The target is a DUF86 domain-containing protein from Brevundimonas.

Target sequence: MPLLSERDDDLALLDVMIEALDKVARYTAEVTADQFLASTLVQDAVALNFLVVGECANQLSNDAKMQAGDAPWPRIISLRNRIAHGYQFVDRLTIFGLAIEDADVLRATLGALRTELEAN

Starting minibinder: RDYKEELKDLSLEELAEVYVEAKREERANKNADEEEEEEFDAIFLAIEVAMEKQGISADDVFALVKEVAAAQ

Predicted complex (target, then binder):
Amino acid sequence: MPLLSERDDDLALLDVMIEALDKVARYTAEVTADQFLASTLVQDAVALNFLVVGECANQLSNDAKMQAGDAPWPRIISLRNRIAHGYQFVDRLTIFGLAIEDADVLRATLGALRTELEAN
Amino acid sequence: RDYKEELKDLSLEELAEVYVEAKREERANKNADEEEEEEFDAIFLAIEVAMEKQGISADDVFALVKEVAAAQ
């Protein structure tokens, strides 16, 4: 059973992550791949929010990550590292694909985890 | 040798098939570290550039990849 302070920290991290993914959804709403590649502003905004998600995932307790063990935690954290260490080399079409196809799935997973942690 | 050189002779459908397979391999590697993910990223970019050189837009790339993935 996790400590109350650990649980409260995990809940706060999940809230930040969910908000960041909601921003990604808003920033890419009705945005096509061609528009995304033409807009460094939107690219940077999405990438920043993915960096936030990965940093929070890195700080999340192991118990929380094990409870959502199907989530791709290593890949999420790896994306943050790649953005932080070599953003100019990160494939922008891959970022777009993550934003429109995978972010909503992750957001749902984090919401479920948040509900589980809050109830216990 | 040069990965871009090896891709230049493939058709758009062949490029999309290689792209879909590479994405599948990446997803199956659930514990890929940062270096492995960088290698996948380089592969994705090379294939995307090869498709772009044949005159299709990024929107067309997504549509073609989706169709090829659905056929498999």

All structures and binding outcomes here are computed predictions, not measurements.

As long as A58N+F62I is included, the binder is predicted to fall far behind the starting design, our initial template. In that template, A58 sits against target A33 and D34, and F62 rests on target L93, F96, G97 and I100. The variant has no reliable pose. Shrinking the aromatic anchor or crowding position 58 could each be responsible.

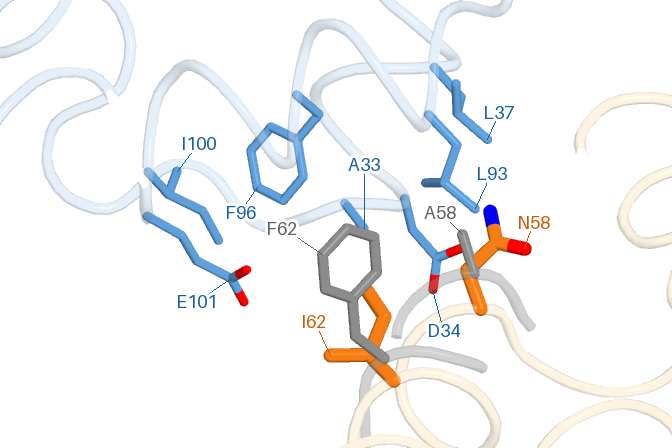
A58N+F62I on the earlier pose near target A33, D34, L93 and F96, with old side chains gray, new ones orange and target residues blue. Only one of the repeated predictions is pictured each time, with dashes for its possible hydrogen bonds; the text goes by what most predictions agree on, which may be fewer bonds.

With E48S in place, the binder appears to outbind the template by a wide predicted margin. E48, on helix 3, holds a negative charge close to target D91. Serine hydrogen-bonds to that aspartate instead, probably turning a repulsion into an attraction. On helix 2, Y19 gains target E101, and K23 trades target T94 for a salt bridge with D102. This design becomes the template.

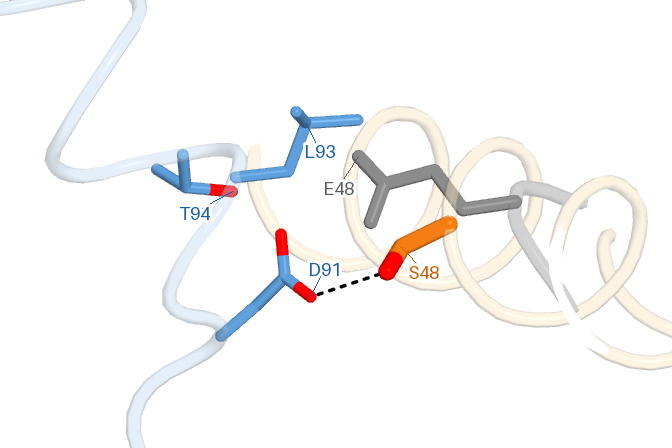
E48S with target D91, L93 and T94.

Introduce L45E and what you get is no real shift in predicted binding. Leucine and glutamate both lie against target D91, and the added charge carries no evident cost here. The template keeps L45.

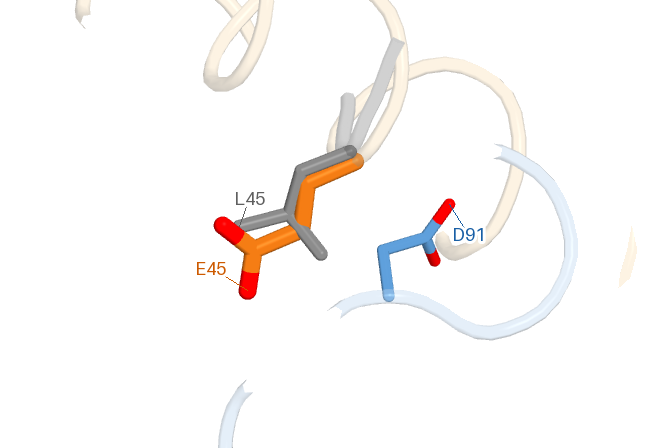
L45E with target D91.

The Y19F+D41P variant — drop; predicted to bind much worse. No dependable pose emerges. Phenylalanine lacks the hydroxyl for Y19's hydrogen bond to target E101, while proline removes D41's salt bridge with target R82 and may distort helix 3. Their costs cannot be separated.

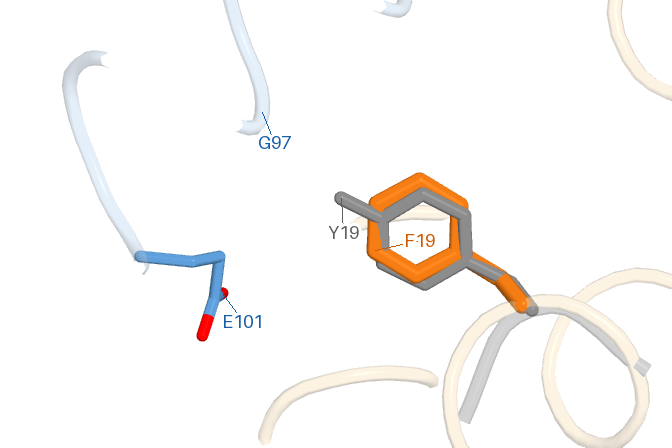
Y19F with target G97 and E101.

As long as K23R+K30I is included, the binder is expected to outbind the template. K23 pairs only with target D102, whereas arginine's broad charged head reaches both E101 and D102, despite lying near target R75. In the binder's loop, I30 keeps the packing on target D70 and P72 but loses lysine's hydrogen bond to the D70 backbone. The extra salt bridge may explain the gain, though neither edit is tested alone. Both join the template.

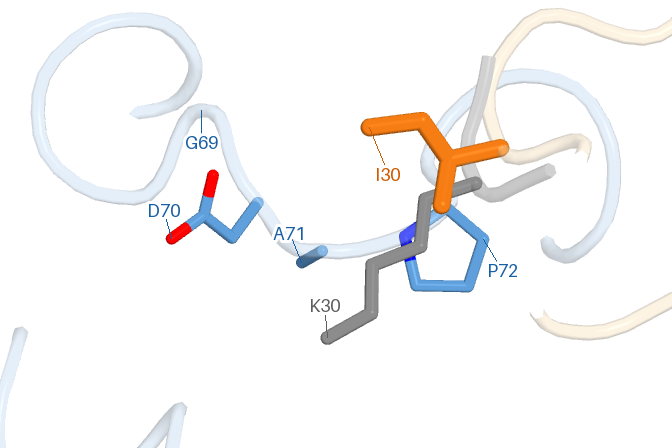
K30I with target D70 and P72.

With E37L+L45N in place, the binder appears to outbind the template in the prediction. L37 gives up a salt bridge with target R75 but nestles among R75, S78, L79 and R82, where the arginines' long stems can suit a hydrophobic partner. N45 hydrogen-bonds to target D91, which leucine by now only grazes. Binder E26 also loses its salt bridge with R75, and the backbone at 26, 27 and 29 hydrogen-bonds to that arginine instead. The pair is carried forward together.

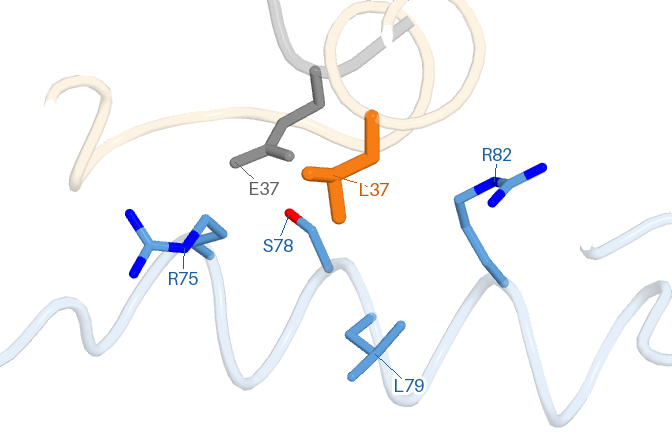
E37L with target R75, S78, L79 and R82.

Introduce D33P and what you get is a decline in predicted binding. The loop residue D33 only brushes target S78, and proline makes no lasting contact. However, the three backbone bonds to target R75 vanish and E26's salt bridge returns, suggesting that proline's rigidity reshapes the loop. The template keeps D33.

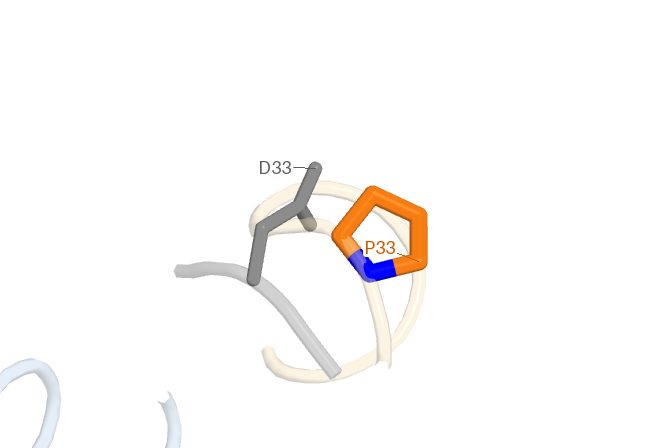
D33P, with the old binder laid onto the new pose and no target residue near enough to draw.

The R27V+S48M variant — drop; computed to bind far worse. Valine cannot reproduce R27's salt bridges with target E101 and D102, and methionine lacks the hydroxyl that S48 offers target D91. With polar contacts removed at two sites, the model finds no convincing pose.

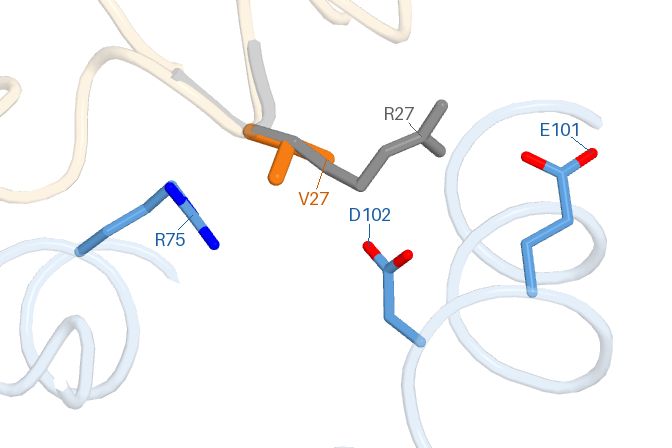
R27V on the earlier pose, with target R75, E101 and D102.

As long as R23H+M51I is included, the binder is predicted to trail the template badly. Histidine, shorter and mostly neutral, touches target E101 and hydrogen-bonds to D102 but forms neither of arginine's salt bridges. I51 scarcely reaches target L93, on which methionine packs, and Y19 loses its hydrogen bond to E101. Both edits plausibly contribute, and neither is kept.

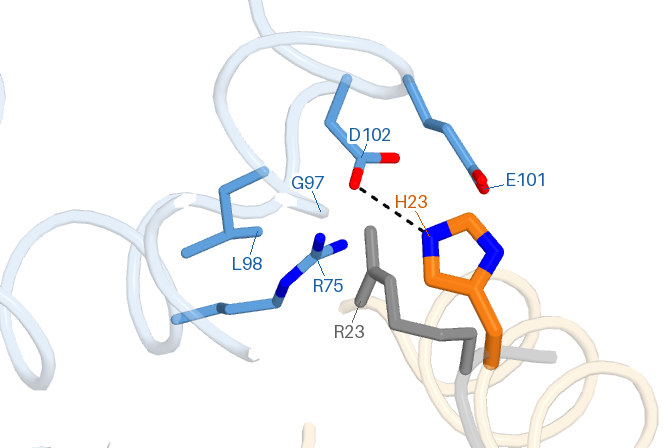
R23H with target R75, E101 and D102.

With E38W in place, the binder appears to underperform the template in the model. E38 hardly meets target R82, while tryptophan covers R82, F89 and V90. Yet the backbone bonds from 26, 27 and 29 to target R75 are lost, and binder R23 ends up near that like charge. The new packing seems not to repay the disturbance, so E38 stays.

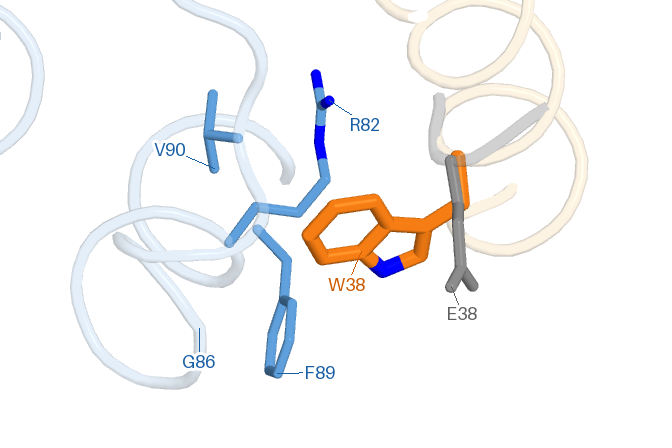
E38W with target R82, F89 and V90.

Introduce R27E+N45R and what you get is a steep decline in predicted binding. E27 puts an acid where arginine pairs with target E101 and D102, and it holds no stable contact. R45 could in principle pair with target D91, but merely skims it and F89, losing asparagine's hydrogen bond. The backbone bonds to target R75 also go. The template is unchanged.

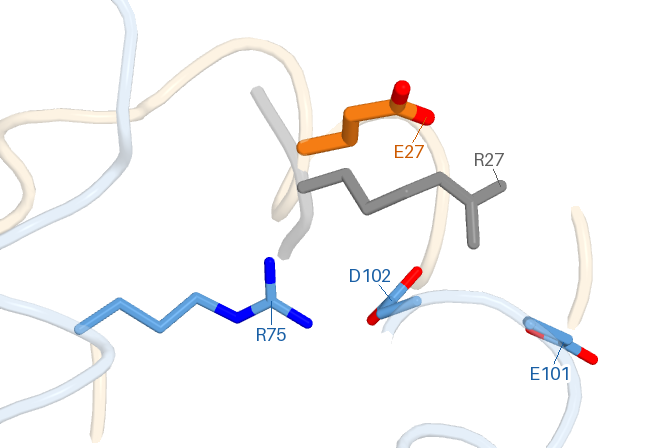
R27E with target R75, E101 and D102.

The E34L+A58Y variant — drop; predicted to bind far worse. Binder L34 still packs on target N81 and R82 but loses glutamate's contact with S78 and hydrogen bond to N81. On helix 4, Y58 keeps alanine's contacts and adds target L37 and L93. The missing polar bond or the added bulk may outweigh that extra packing.

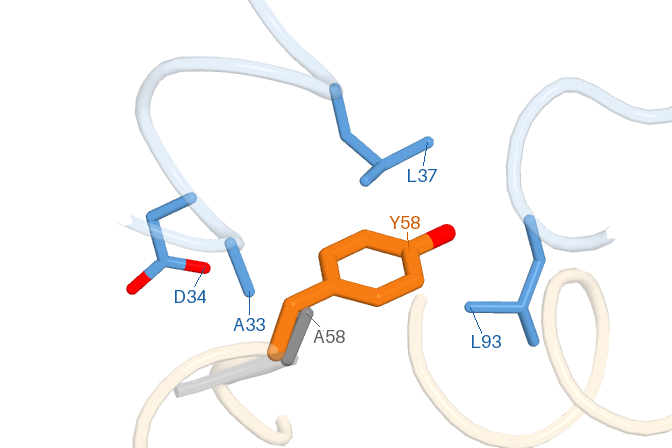
A58Y with target A33, D34, L37 and L93.

As long as I30Y+E34N is included, the binder is expected to lag far behind the template. I30 packs on target P72 and shares a backbone-to-backbone hydrogen bond with target R75; tyrosine only grazes target D70, P72 and P74. Binder N34, shorter than glutamate, loses hold of target S78, N81 and R82. The backbone bonds from 26, 27 and 29 disappear too, and both edits are discarded.

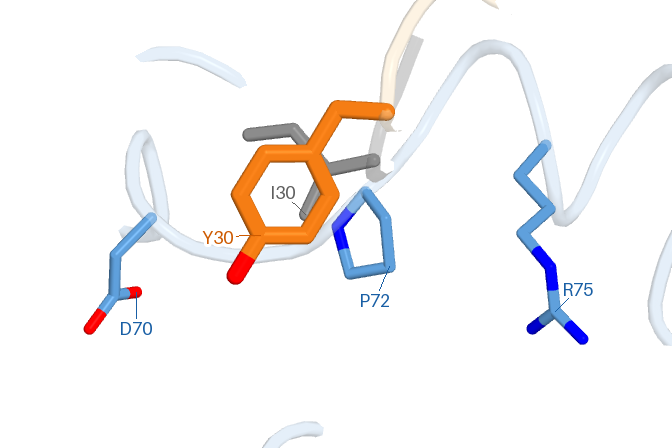
I30Y with target D70, P72 and R75.

With I30L+L37F in place, the binder appears to underperform the template in the prediction. L30 packs on target D70 and P72 without the backbone bond to R75. F37 keeps target L79 and R82 and reaches T94, but leaves R75 and S78. The other backbone bonds to R75 are lost again. Both edits preserve hydrophobicity, so shape probably matters here, and the template stands.

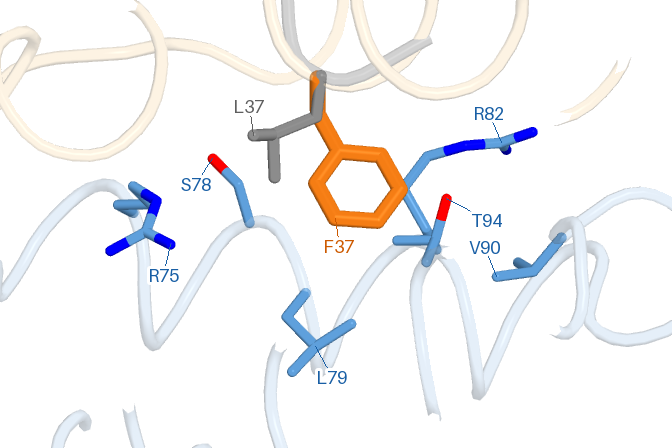
L37F with target R75, S78, L79, R82 and T94.

Introduce R27K+I47T and what you get is a large decline in predicted binding. Lysine keeps the positive charge but pairs only with target D102, where arginine also holds E101. The smaller, more polar T47 loses isoleucine's packing on target L93, and Y19 lets go of E101. Either edit could drive the loss, and neither is retained.

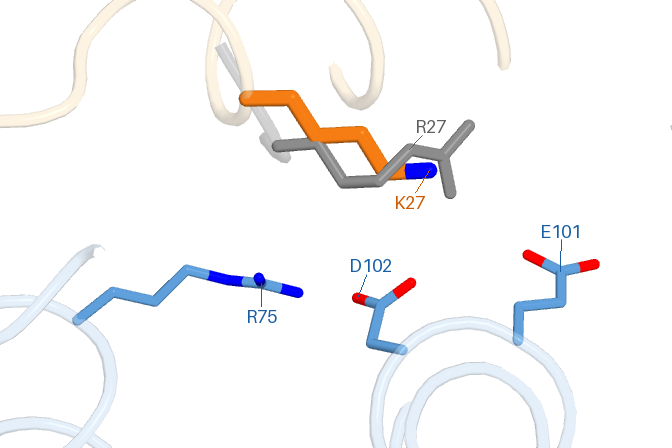
R27K with target R75, E101 and D102.

The R27Y variant — drop; modelled to bind much worse. Tyrosine makes no steady contact, so the salt bridges with target E101 and D102 go, along with the backbone bonds from 26, 27, 29 and 30 to target R75. This single edit shows that position 27 matters in itself, probably because arginine both grips the acidic pair and steadies the adjoining loop.

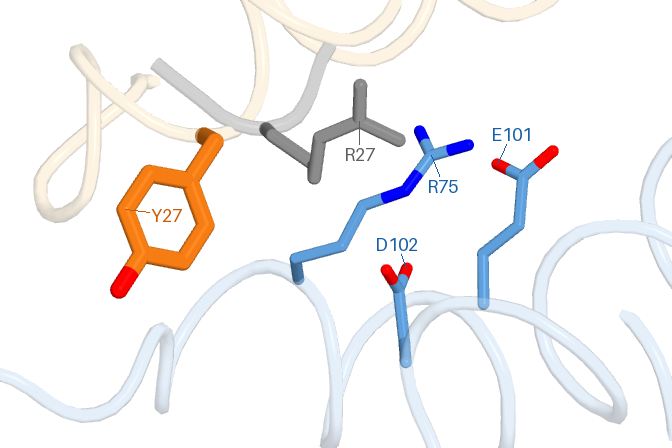
R27Y with target R75, E101 and D102.

As long as N31D+A58L is included, the binder is predicted to fall well short of the template. Position 31 barely meets target P74 as either residue. L58 gains target L37 and L93 and keeps its backbone bond to target D34, though it stops packing there. The contacts do not explain so large a loss. Every larger residue at 58 accompanies a poor result, but always alongside another edit. Both edits are dropped.

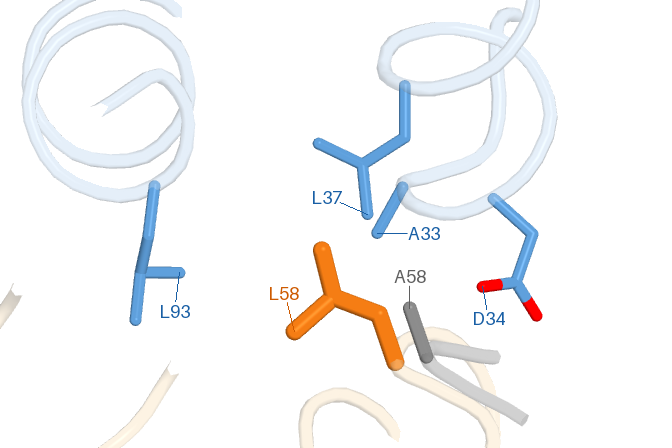
A58L with target A33, D34, L37 and L93.

With A32E in place, the binder appears to fall far below the template in predicted binding. A32 lies against target R75, and its backbone hydrogen-bonds to target S78. Glutamate loses both contacts and touches target P74 instead, while I30 releases target P72 and R75. The site seems too tight for a long side chain, even one opposite in charge to R75. A32 stays.

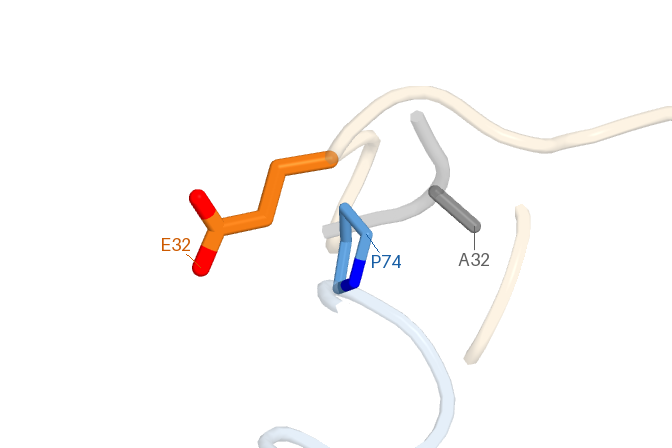
A32E with target P74, the old binder laid onto the new pose.

Introduce Y19D and what you get is a sharp decline in predicted binding. Y19 packs on target E101 and hydrogen-bonds to it. Aspartate is much shorter and likely repels that glutamate, and no trustworthy pose remains. The template keeps Y19.

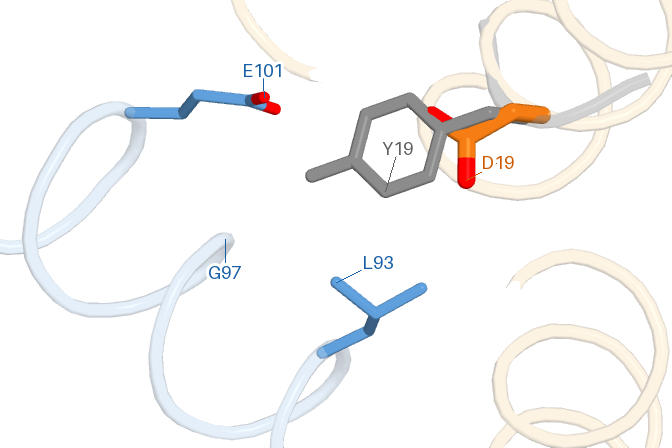
Y19D on the earlier pose, with target L93, G97 and E101.

The best design overall carries K23R+K30I+E37L+L45N+E48S. It has a confidently modelled interface and is predicted to bind far better than the start.

Final sequence: RDYKEELKDLSLEELAEVYVEARREERANINADEEELEEFDAIFNAISVAMEKQGISADDVFALVKEVAAAQ

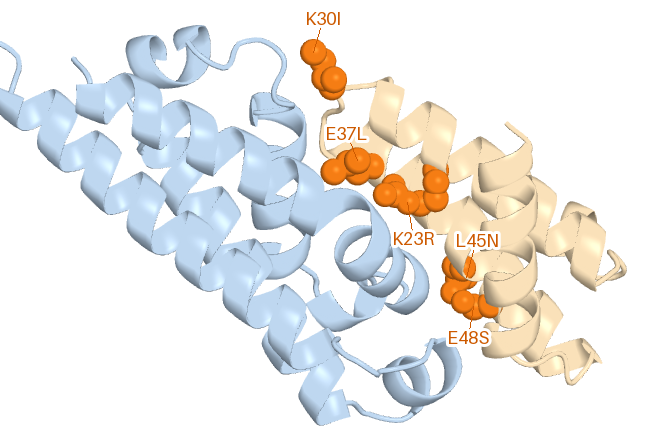
The final complex, with the target pale blue, the binder pale orange and side chains that differ from the start as orange spheres.

Against this target, the predictions favor arginines at binder positions 23 and 27 and tyrosine at 19, facing target E101 and D102. Around target D91 they favor small, neutral hydrogen-bonding residues, clearly S48 and possibly N45. Target R75 is best met by the backbone of binder residues 26 to 30, with I30 on target P72, a small A32, and L37 packed between target R75 and R82. The favored design also keeps E34 at target N81 and D41 at target R82, covers target L93 with I47, M51 and F62, and places A58 against target A33 and D34, though these binder residues are only changed in paired edits.

The predictions disfavor acids at 19, 32 and 48, replacing R27, proline at 33, and bulk at 38 and perhaps 58. Extra packing alone is no guarantee of improvement, especially when it costs the backbone hydrogen bonds to target R75.